Substitutions in an antibody Fv against Q58102

The target was the protein with UniProt accession Q58102.

Target sequence: LMDVHVLFSGGKDSSLSAVILKKLGYNPHLITINFGVIPSYKLAEETAKILGFKHKVITLDRKIVEKAADMIIEHKYPGPAIQYVHKTVLEILADEYSILADGTRRDDRVPKLSYSEIQSLEMRKNIQYITPLMGFGYKTLRHLASEFFILEEIKSGTKLSSDYEAEIRHILKERGESPEKYFPEHKQTRVVGLKKEI

Starting Fv, with heavy (HC) and light (LC) chains each numbered sequentially: VH: EVQLVESGGGLVKPGGSLRLSCAASGFTFSDYYMSWVRQTPEKRLEWVAYISSSGSTIYFPDSVQGRFTISRDNAKNSLYLQMNSLRAEDTAVYYCAREPWYEDEYFDYWGQGTTVTVSS VL: DIVMTQTPLSLSVTPGQPASISCKSSQSLLHYEGNTYLNWYLQKPGQSPQLLIYEVSNRFSGVPDRFSGSGSGTDFTLKISRVEAEDVGVYYCMQSIQWPYTFGGGTKVEIK

Predicted structure:
Amino acid sequence: LMDVHVLFSGGKDSSLSAVILKKLGYNPHLITINFGVIPSYKLAEETAKILGFKHKVITLDRKIVEKAADMIIEHKYPGPAIQYVHKTVLEILADEYSILADGTRRDDRVPKLSYSEIQSLEMRKNIQYITPLMGFGYKTLRHLASEFFILEEIKSGTKLSSDYEAEIRHILKERGESPEKYFPEHKQTRVVGLKKEI
Amino acid sequence: EVQLVESGGGLVKPGGSLRLSCAASGFTFSDYYMSWVRQTPEKRLEWVAYISSSGSTIYFPDSVQGRFTISRDNAKNSLYLQMNSLRAEDTAVYYCAREPWYEDEYFDYWGQGTTVTVSS
Amino acid sequence: DIVMTQTPLSLSVTPGQPASISCKSSQSLLHYEGNTYLNWYLQKPGQSPQLLIYEVSNRFSGVPDRFSGSGSGTDFTLKISRVEAEDVGVYYCMQSIQWPYTFGGGTKVEIK
Repeated sequence: LMDVHVLFSGGKDSSLSAVILKKLGYNPHLITINFGVIPSYKLAEETAKILGFKHKVITLDRKIVEKAADMIIEHKYPGPAIQYVHKTVLEILADEYSILADGTRRDDRVPKLSYSEIQSLEMRKNIQYITPLMGFGYKTLRHLASEFFILEEIKSGTKLSSDYEAEIRHILKERGESPEKYFPEHKQTRVVGLKKEI
Repeated sequence: EVQLVESGGGLVKPGGSLRLSCAASGFTFSDYYMSWVRQTPEKRLEWVAYISSSGSTIYFPDSVQGRFTISRDNAKNSLYLQMNSLRAEDTAVYYCAREPWYEDEYFDYWGQGTTVTVSS
Repeated sequence: DIVMTQTPLSLSVTPGQPASISCKSSQSLLHYEGNTYLNWYLQKPGQSPQLLIYEVSNRFSGVPDRFSGSGSGTDFTLKISRVEAEDVGVYYCMQSIQWPYTFGGGTKVEIK
């Protein structure tokens, strides 16, 4: 079995990516990134246990999300900052792991590497970068998630979320900004149980 | 066929309480998020309560926060709205509304509504 | 809270003619992941609201193709290419980008 390291938030997409890779014969190892701002990884740890995959938290330099906050304040829009963080995380992990994956979907806009960015990453770092959800549309992903997972909603950007947004929101607040100006609240999901064996 | 049927509306004095029910059929109720939406006599629509499929996540707008509670019984396919400390401005037709679960943030099916009138 | 403003308040339309309804939001409904959370509902006389369009331009199941939605950011439009008698009612836009969800004030469409 080939080991694959999956960027993992505990949400439905990264969880479904891990399940699909397991079904395809890989051995998934889940990685949750933290930047030392808040302990945003706790729900991801719980979900990893539910899924039954090995999991670790890797703490990266806080300066990465400090720069993301700078970008958001300058551009008044978070997309470029989220893209920057994701690319930077992939670059760093590519120095350590030869097969990386994440929950990027076909219909996502950000974070998402272009074809040329993927080729550049793979060639420069001599790795494979796998996006298992790219072949599926939203309705199919919704169906697959509902077959495997029990989902619960949370507001985006709560400290219980393990995505990049939670720590970036915290930094914006420390700087006297209103994070909701850039990151509107809407519901997000987390995986809290399984309906089927993996 | 999706059906949502509200009940429990009526006339109540200011400061009073009322409990609304919504009976669901034609779908797997425990897979869906539910809301209450009210329509004032002026025909304005206002969202007033949200509950996740498991019942673990609940939201209210400021206008009813602390006065209304929402619950569900997935074994009975039923949604409830407990309304306390009622005010004249709570007078409305109350609909239960279904959201397709997770990222679908819209109401795809609505019940027929039940009328709540708050007056002295 | 996001304020949703609809215009006009009412329309009187000759059958078979087009109708157009505007909805404006007090802030952008575009999420940075790319989705725009603007929905349209129709409430026919004596009925509860029903979904027409979700996420700006996607017709809900069973909705005729004479209904179309467009727009971006803060400006959105619902168009009916040829109004039929069954299209009479009040049309509402709704934003769902953030809590609390909020609706426009409604546009009444009538047949002349």

All structures and binding outcomes here were predicted by computation, with no experimental measurements behind them.

Trial 1 changed HC Ser53 to Thr, HC Asp104 to Pro and LC Asn35 to Lys. The starting design, the first parent, could not be placed reliably on the target, so its contacts were unknown. The variant ranked just as poorly and also lacked a dependable pose.

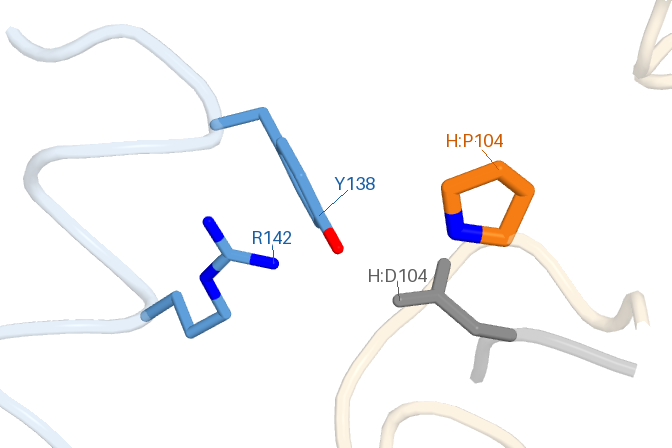
HC Asp104 to Pro near target Tyr138 and Arg142, with the old side chain gray, the new one orange and target residues blue. The close-ups each come from a single predicted structure, whose polar contacts are dashed; some don't hold up in repeat predictions, and the text doesn't count them.

Trial 2, again from the start, changed HC Tyr50 and LC Trp99 to Glu. Predicted binding stayed equally poor. Trading these aromatics for acids produced no credible complex, and the parent was retained.

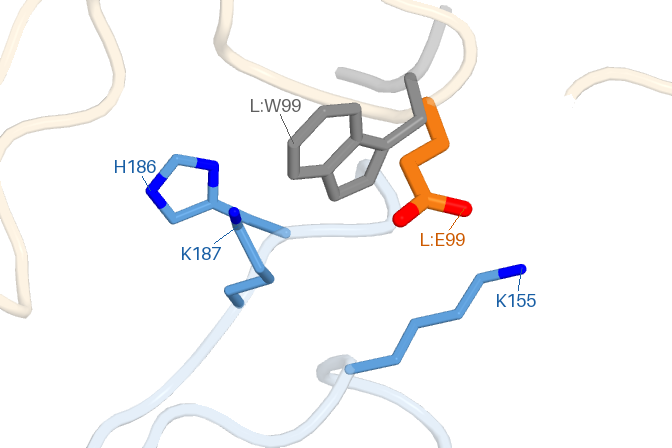
LC Trp99 to Glu, with target Lys155, His186 and Lys187.

Trial 3 changed HC Thr57 and LC Asn35 to Lys. This variant was predicted to bind better and became the parent. In the now interpretable complex, HC Lys57 lay against target Glu153, while LC Lys35 had no consistent partner. Charge complementarity may have helped, although no salt bridge appeared and neither substitution was tested alone.

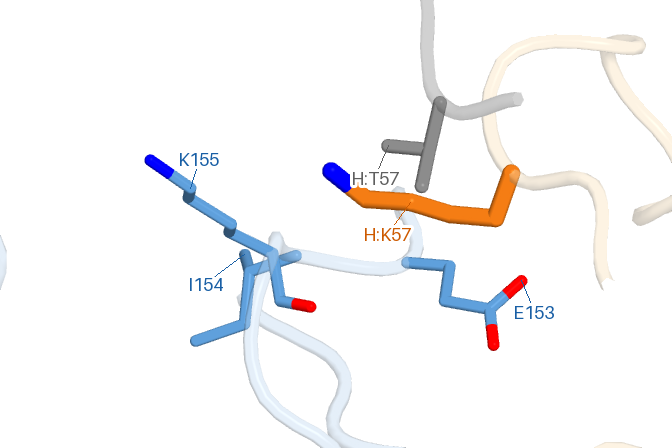
HC Thr57 to Lys, with target Glu153, Ile154 and Lys155.

Trial 4 changed HC Ser56 to Tyr, HC Trp101 to Tyr and HC Tyr102 to Gln. Ser56 had no lasting contact, but Trp101 touched target Tyr138, Arg142, Ser146 and Leu151, and Tyr102 touched target Leu151 and Thr189. The modelled interaction became far weaker, and the variant was dropped. Its placement was uncertain, plausibly because the third HC binding loop had lost hydrophobic surface.

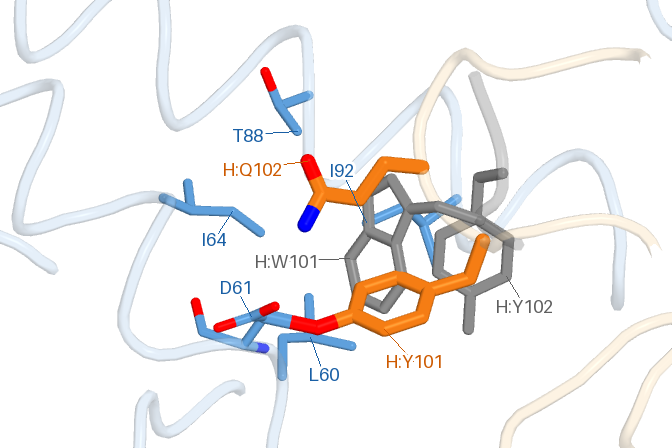
HC Trp101 to Tyr and Tyr102 to Gln, with the parent overlaid on the new pose near target Leu60, Asp61, Ile64, Thr88 and Ile92.

Trial 5 changed HC Lys57 to Gln, HC Asp104 to Trp and LC Ile97 to Val. Lys57 touched target Glu153, while Asp104 hydrogen-bonded to target Tyr138 and formed a salt bridge with target Arg142. Ile97 rested on target Pro184, its backbone bonding to target His186. The variant ranked far worse and was discarded. No reliable pose remained. Replacing a paired acid with a bulky ring was a possible cause, though not an isolated one.

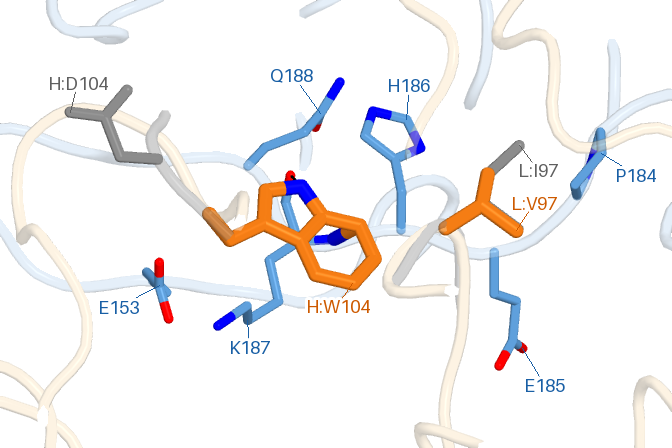
HC Asp104 to Trp and LC Ile97 to Val, with the parent overlaid on the new pose near target Glu153 and Pro184 through Gln188.

Trial 6 changed HC Ser53 to Thr, HC Lys57 back to Thr and HC Tyr102 to Leu. Ser53 had no regular partner, Lys57 met target Glu153, and Tyr102 met target Leu151 and Thr189. Predicted binding improved, making this the parent. Thr53 stayed unengaged, and Thr57 still reached Glu153, so that contact needed no positive charge. Leu102 kept the tyrosine's packing partners and added a backbone hydrogen bond to target Lys187, while HC Trp101 gained a hydrogen bond to target Ser146. The loop may have seated better.

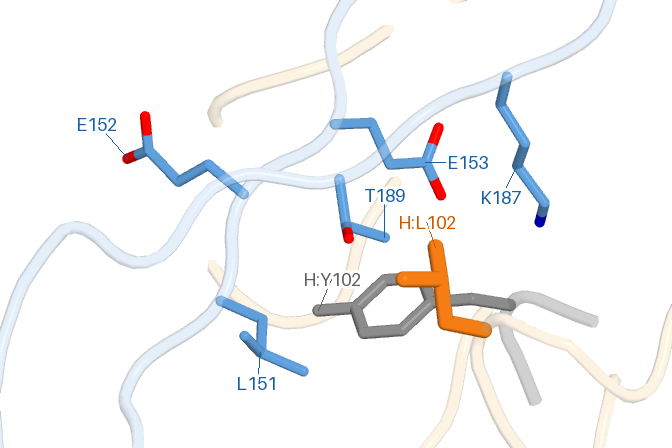
HC Tyr102 to Leu, with target Leu151, Lys187 and Thr189.

Trial 7 changed HC Leu102 to Tyr, HC Glu103 to Asp and LC Trp99 to Leu. Leu102 held the contacts just described, Glu103 formed salt bridges with target Lys12 and Arg105, and Trp99 shared a backbone hydrogen bond with target Glu185. Predicted binding was greatly reduced, so the parent stood. Tyr102 moved to the patch around target Tyr138, and Asp103 kept the salt bridges but lost packing against target Lys12 and Tyr138. Leu99 touched target Lys187 without the backbone bond. The shorter side chains may have cost more than the relocated ring supplied.

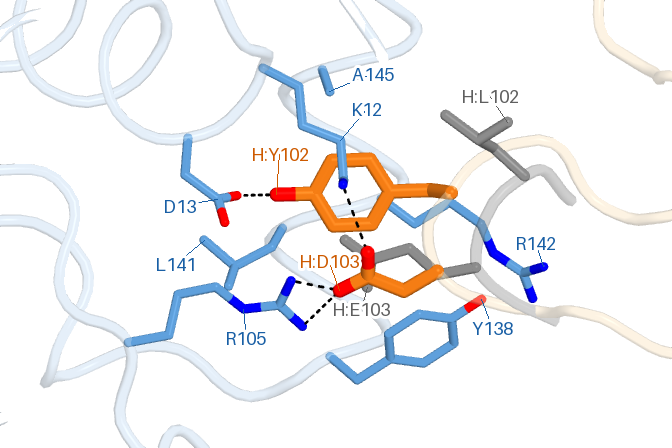
HC Leu102 to Tyr and Glu103 to Asp, with target Lys12, Asp13, Arg105 and Tyr138.

Trial 8 changed HC Tyr50 to Trp and HC Leu102 to Phe. Tyr50 hydrogen-bonded to target Glu153 and Lys187, and Leu102 lay on target Leu151 and Thr189. Predicted binding was essentially unchanged, and the parent stayed. Trp50 packed against Glu153 and Lys187 without hydrogen bonds, while Phe102 settled among target Lys12, Tyr138, Leu141, Arg142 and Ala145. The new packing apparently just offset the contacts surrendered.

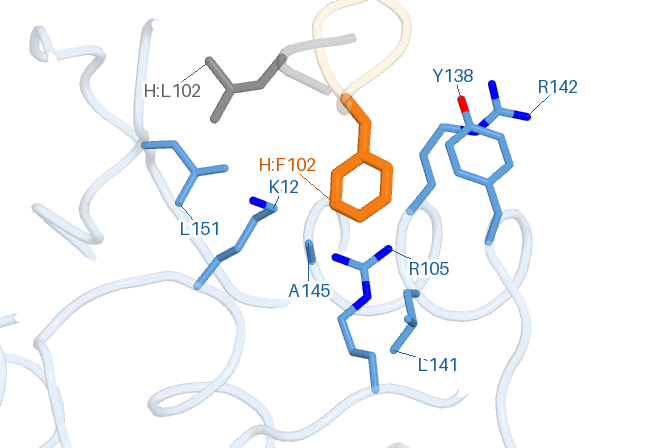
HC Leu102 to Phe, with target Lys12, Tyr138, Leu141, Arg142, Ala145 and Leu151.

Trial 9 changed HC Leu102, still on target Leu151 and Thr189, to Tyr, and HC Tyr106, which had no persistent target contact, to Ala. The variant underperformed badly in silico and was set aside. It had no trustworthy pose to explain why, although Tyr106 might have supported the loop's shape from within the antibody.

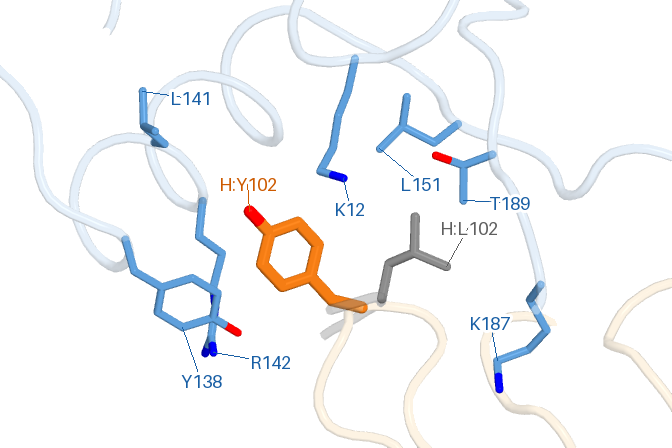
HC Leu102 to Tyr, with target Tyr138, Leu151, Lys187 and Thr189.

Trial 10 changed HC Asp104 to Glu and LC Lys35 to Arg. Asp104 engaged target Tyr138 and Arg142, whereas Lys35 had no stable partner. The variant was predicted to bind far worse and was not kept. Glu104 retained the Arg142 salt bridge but left Tyr138, which Arg35 now hydrogen-bonded. HC Tyr50 and Thr57 also lost contacts, suggesting that these charge-preserving substitutions had shifted the wider interface.

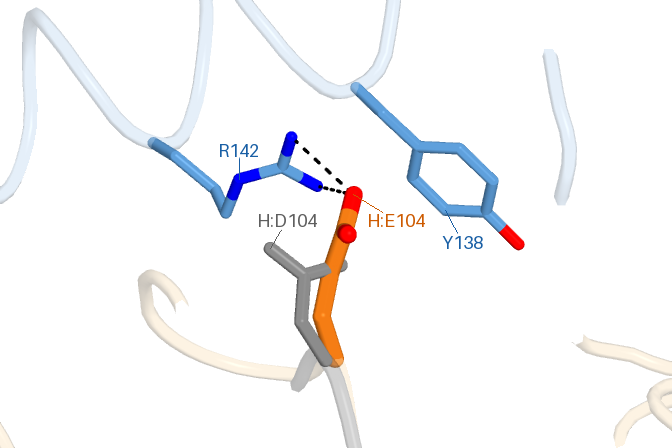
HC Asp104 to Glu, with target Tyr138 and Arg142.

Trial 11 changed HC Tyr50 to Trp, HC Leu102 to Phe and LC Gln27 to Lys. The HC residues began with the same contacts as in trial 8, and Gln27 had none that lasted. The modelled interaction grew stronger, and this variant became the parent. Trp50 and Phe102 packed as in trial 8, while Lys27 hydrogen-bonded to the backbone of target Glu180. Only Lys27 distinguished the two variants, so it likely supplied the gain in this background, its longer side chain reaching a carbonyl that glutamine had missed.

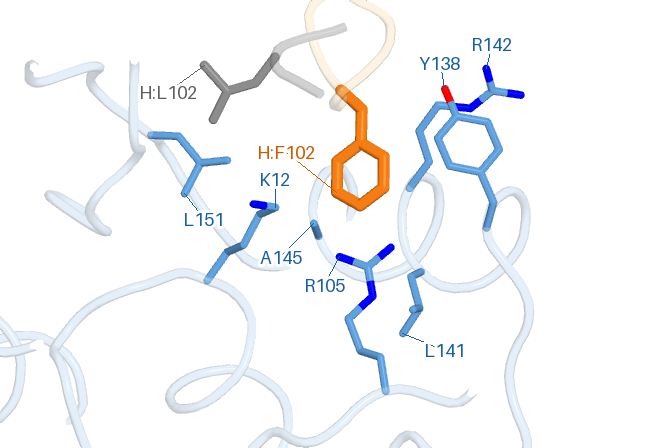
HC Leu102 to Phe, with target Lys12, Arg105, Tyr138, Leu141, Arg142 and Ala145.

Trial 12 changed HC Ser35 to Asn and HC Asp104 to Glu. Ser35 made no sustained contact, and Asp104 packed against and hydrogen-bonded to target Tyr138. The variant ranked worse, leaving the parent in place. Asn35 remained unengaged, while Glu104 kept Tyr138 and added a salt bridge to target Arg142. However, HC Trp50 lost target Lys187 and HC Thr57 lost target Glu153, which may have outweighed the new charge pair.

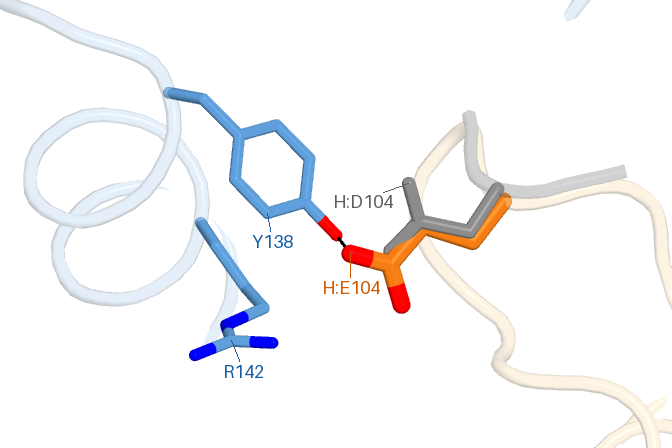
HC Asp104 to Glu beside target Tyr138 and Arg142.

Trial 13 changed only HC Ser54, which had no consistent target contact, to Arg. It ranked about level with the parent and was not carried forward. Arg54 touched target Ile150 and formed a salt bridge with target Glu152. The cost of ordering and desolvating a flexible, charged side chain may have cancelled that benefit.

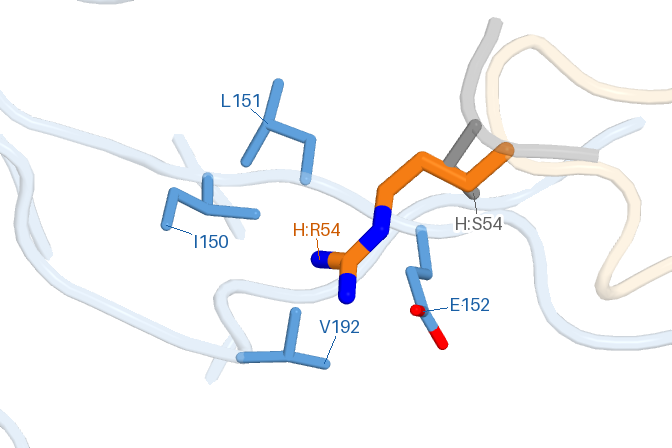
HC Ser54 to Arg, with target Ile150, Leu151, Glu152 and Val192.

Trial 14 changed HC Phe102 to Tyr and LC Gly34 to Glu. Phe102 occupied the patch around target Tyr138 and Leu141, and Gly34 only grazed target Arg109. Predicted binding fell sharply, and the parent was kept. With no dependable pose, contacts offered no explanation. The hydroxyl may have been awkward to bury, or the LC loop may have needed glycine's flexibility.

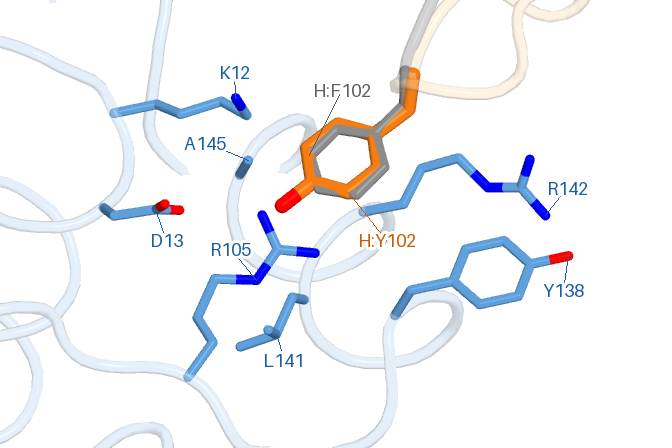
HC Phe102 to Tyr, with target Lys12, Asp13, Tyr138 and Leu141.

The best design came from trial 11. It carried HC Tyr50 to Trp, Ser53 to Thr and Tyr102 to Phe, plus LC Gln27 to Lys and Asn35 to Lys. It was predicted to bind far better than the start, with moderate confidence in the modelled interface.

Final sequence: VH: EVQLVESGGGLVKPGGSLRLSCAASGFTFSDYYMSWVRQTPEKRLEWVAWISTSGSTIYFPDSVQGRFTISRDNAKNSLYLQMNSLRAEDTAVYYCAREPWFEDEYFDYWGQGTTVTVSS VL: DIVMTQTPLSLSVTPGQPASISCKSSKSLLHYEGKTYLNWYLQKPGQSPQLLIYEVSNRFSGVPDRFSGSGSGTDFTLKISRVEAEDVGVYYCMQSIQWPYTFGGGTKVEIK

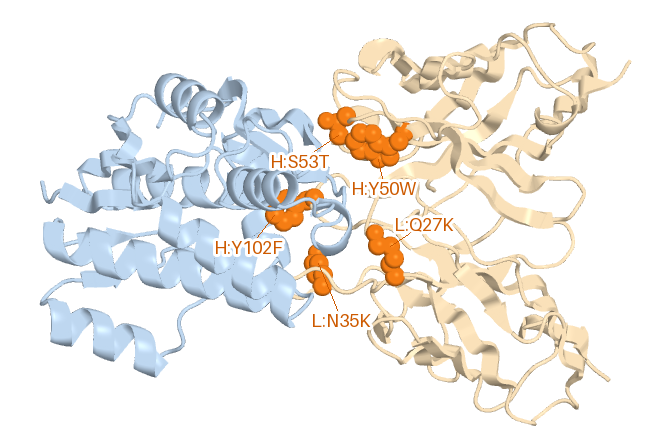
The final complex, with the target pale blue, the binder pale orange and side chains differing from the start as orange spheres.

The predictions favored a third HC loop with hydrophobic residues flanked by acids. HC Trp101 covered target Ala145, Ser146 and Leu151, and Leu or Phe suited HC position 102. HC Glu103 paired with target Lys12 and Arg105, the short HC Asp104 held target Tyr138, and HC Glu99 and Glu105 paired with target Lys187. Aromatics at HC positions 33 and 50 lay against target Glu153 and Lys187. LC Tyr32 packed among target Tyr77, Pro78, Ile82 and Phe183, LC Ile97 through Trp99 followed target Pro184 through Lys187, and LC Lys27 offered a long hydrogen-bond donor to the target backbone.

The predictions disfavored variants that shrank HC Trp101, enlarged HC Asp104 or restored Tyr at HC position 102, although each of these came with other substitutions. They also gave little reason to pursue an extra salt bridge for its own sake, especially where existing packing was lost.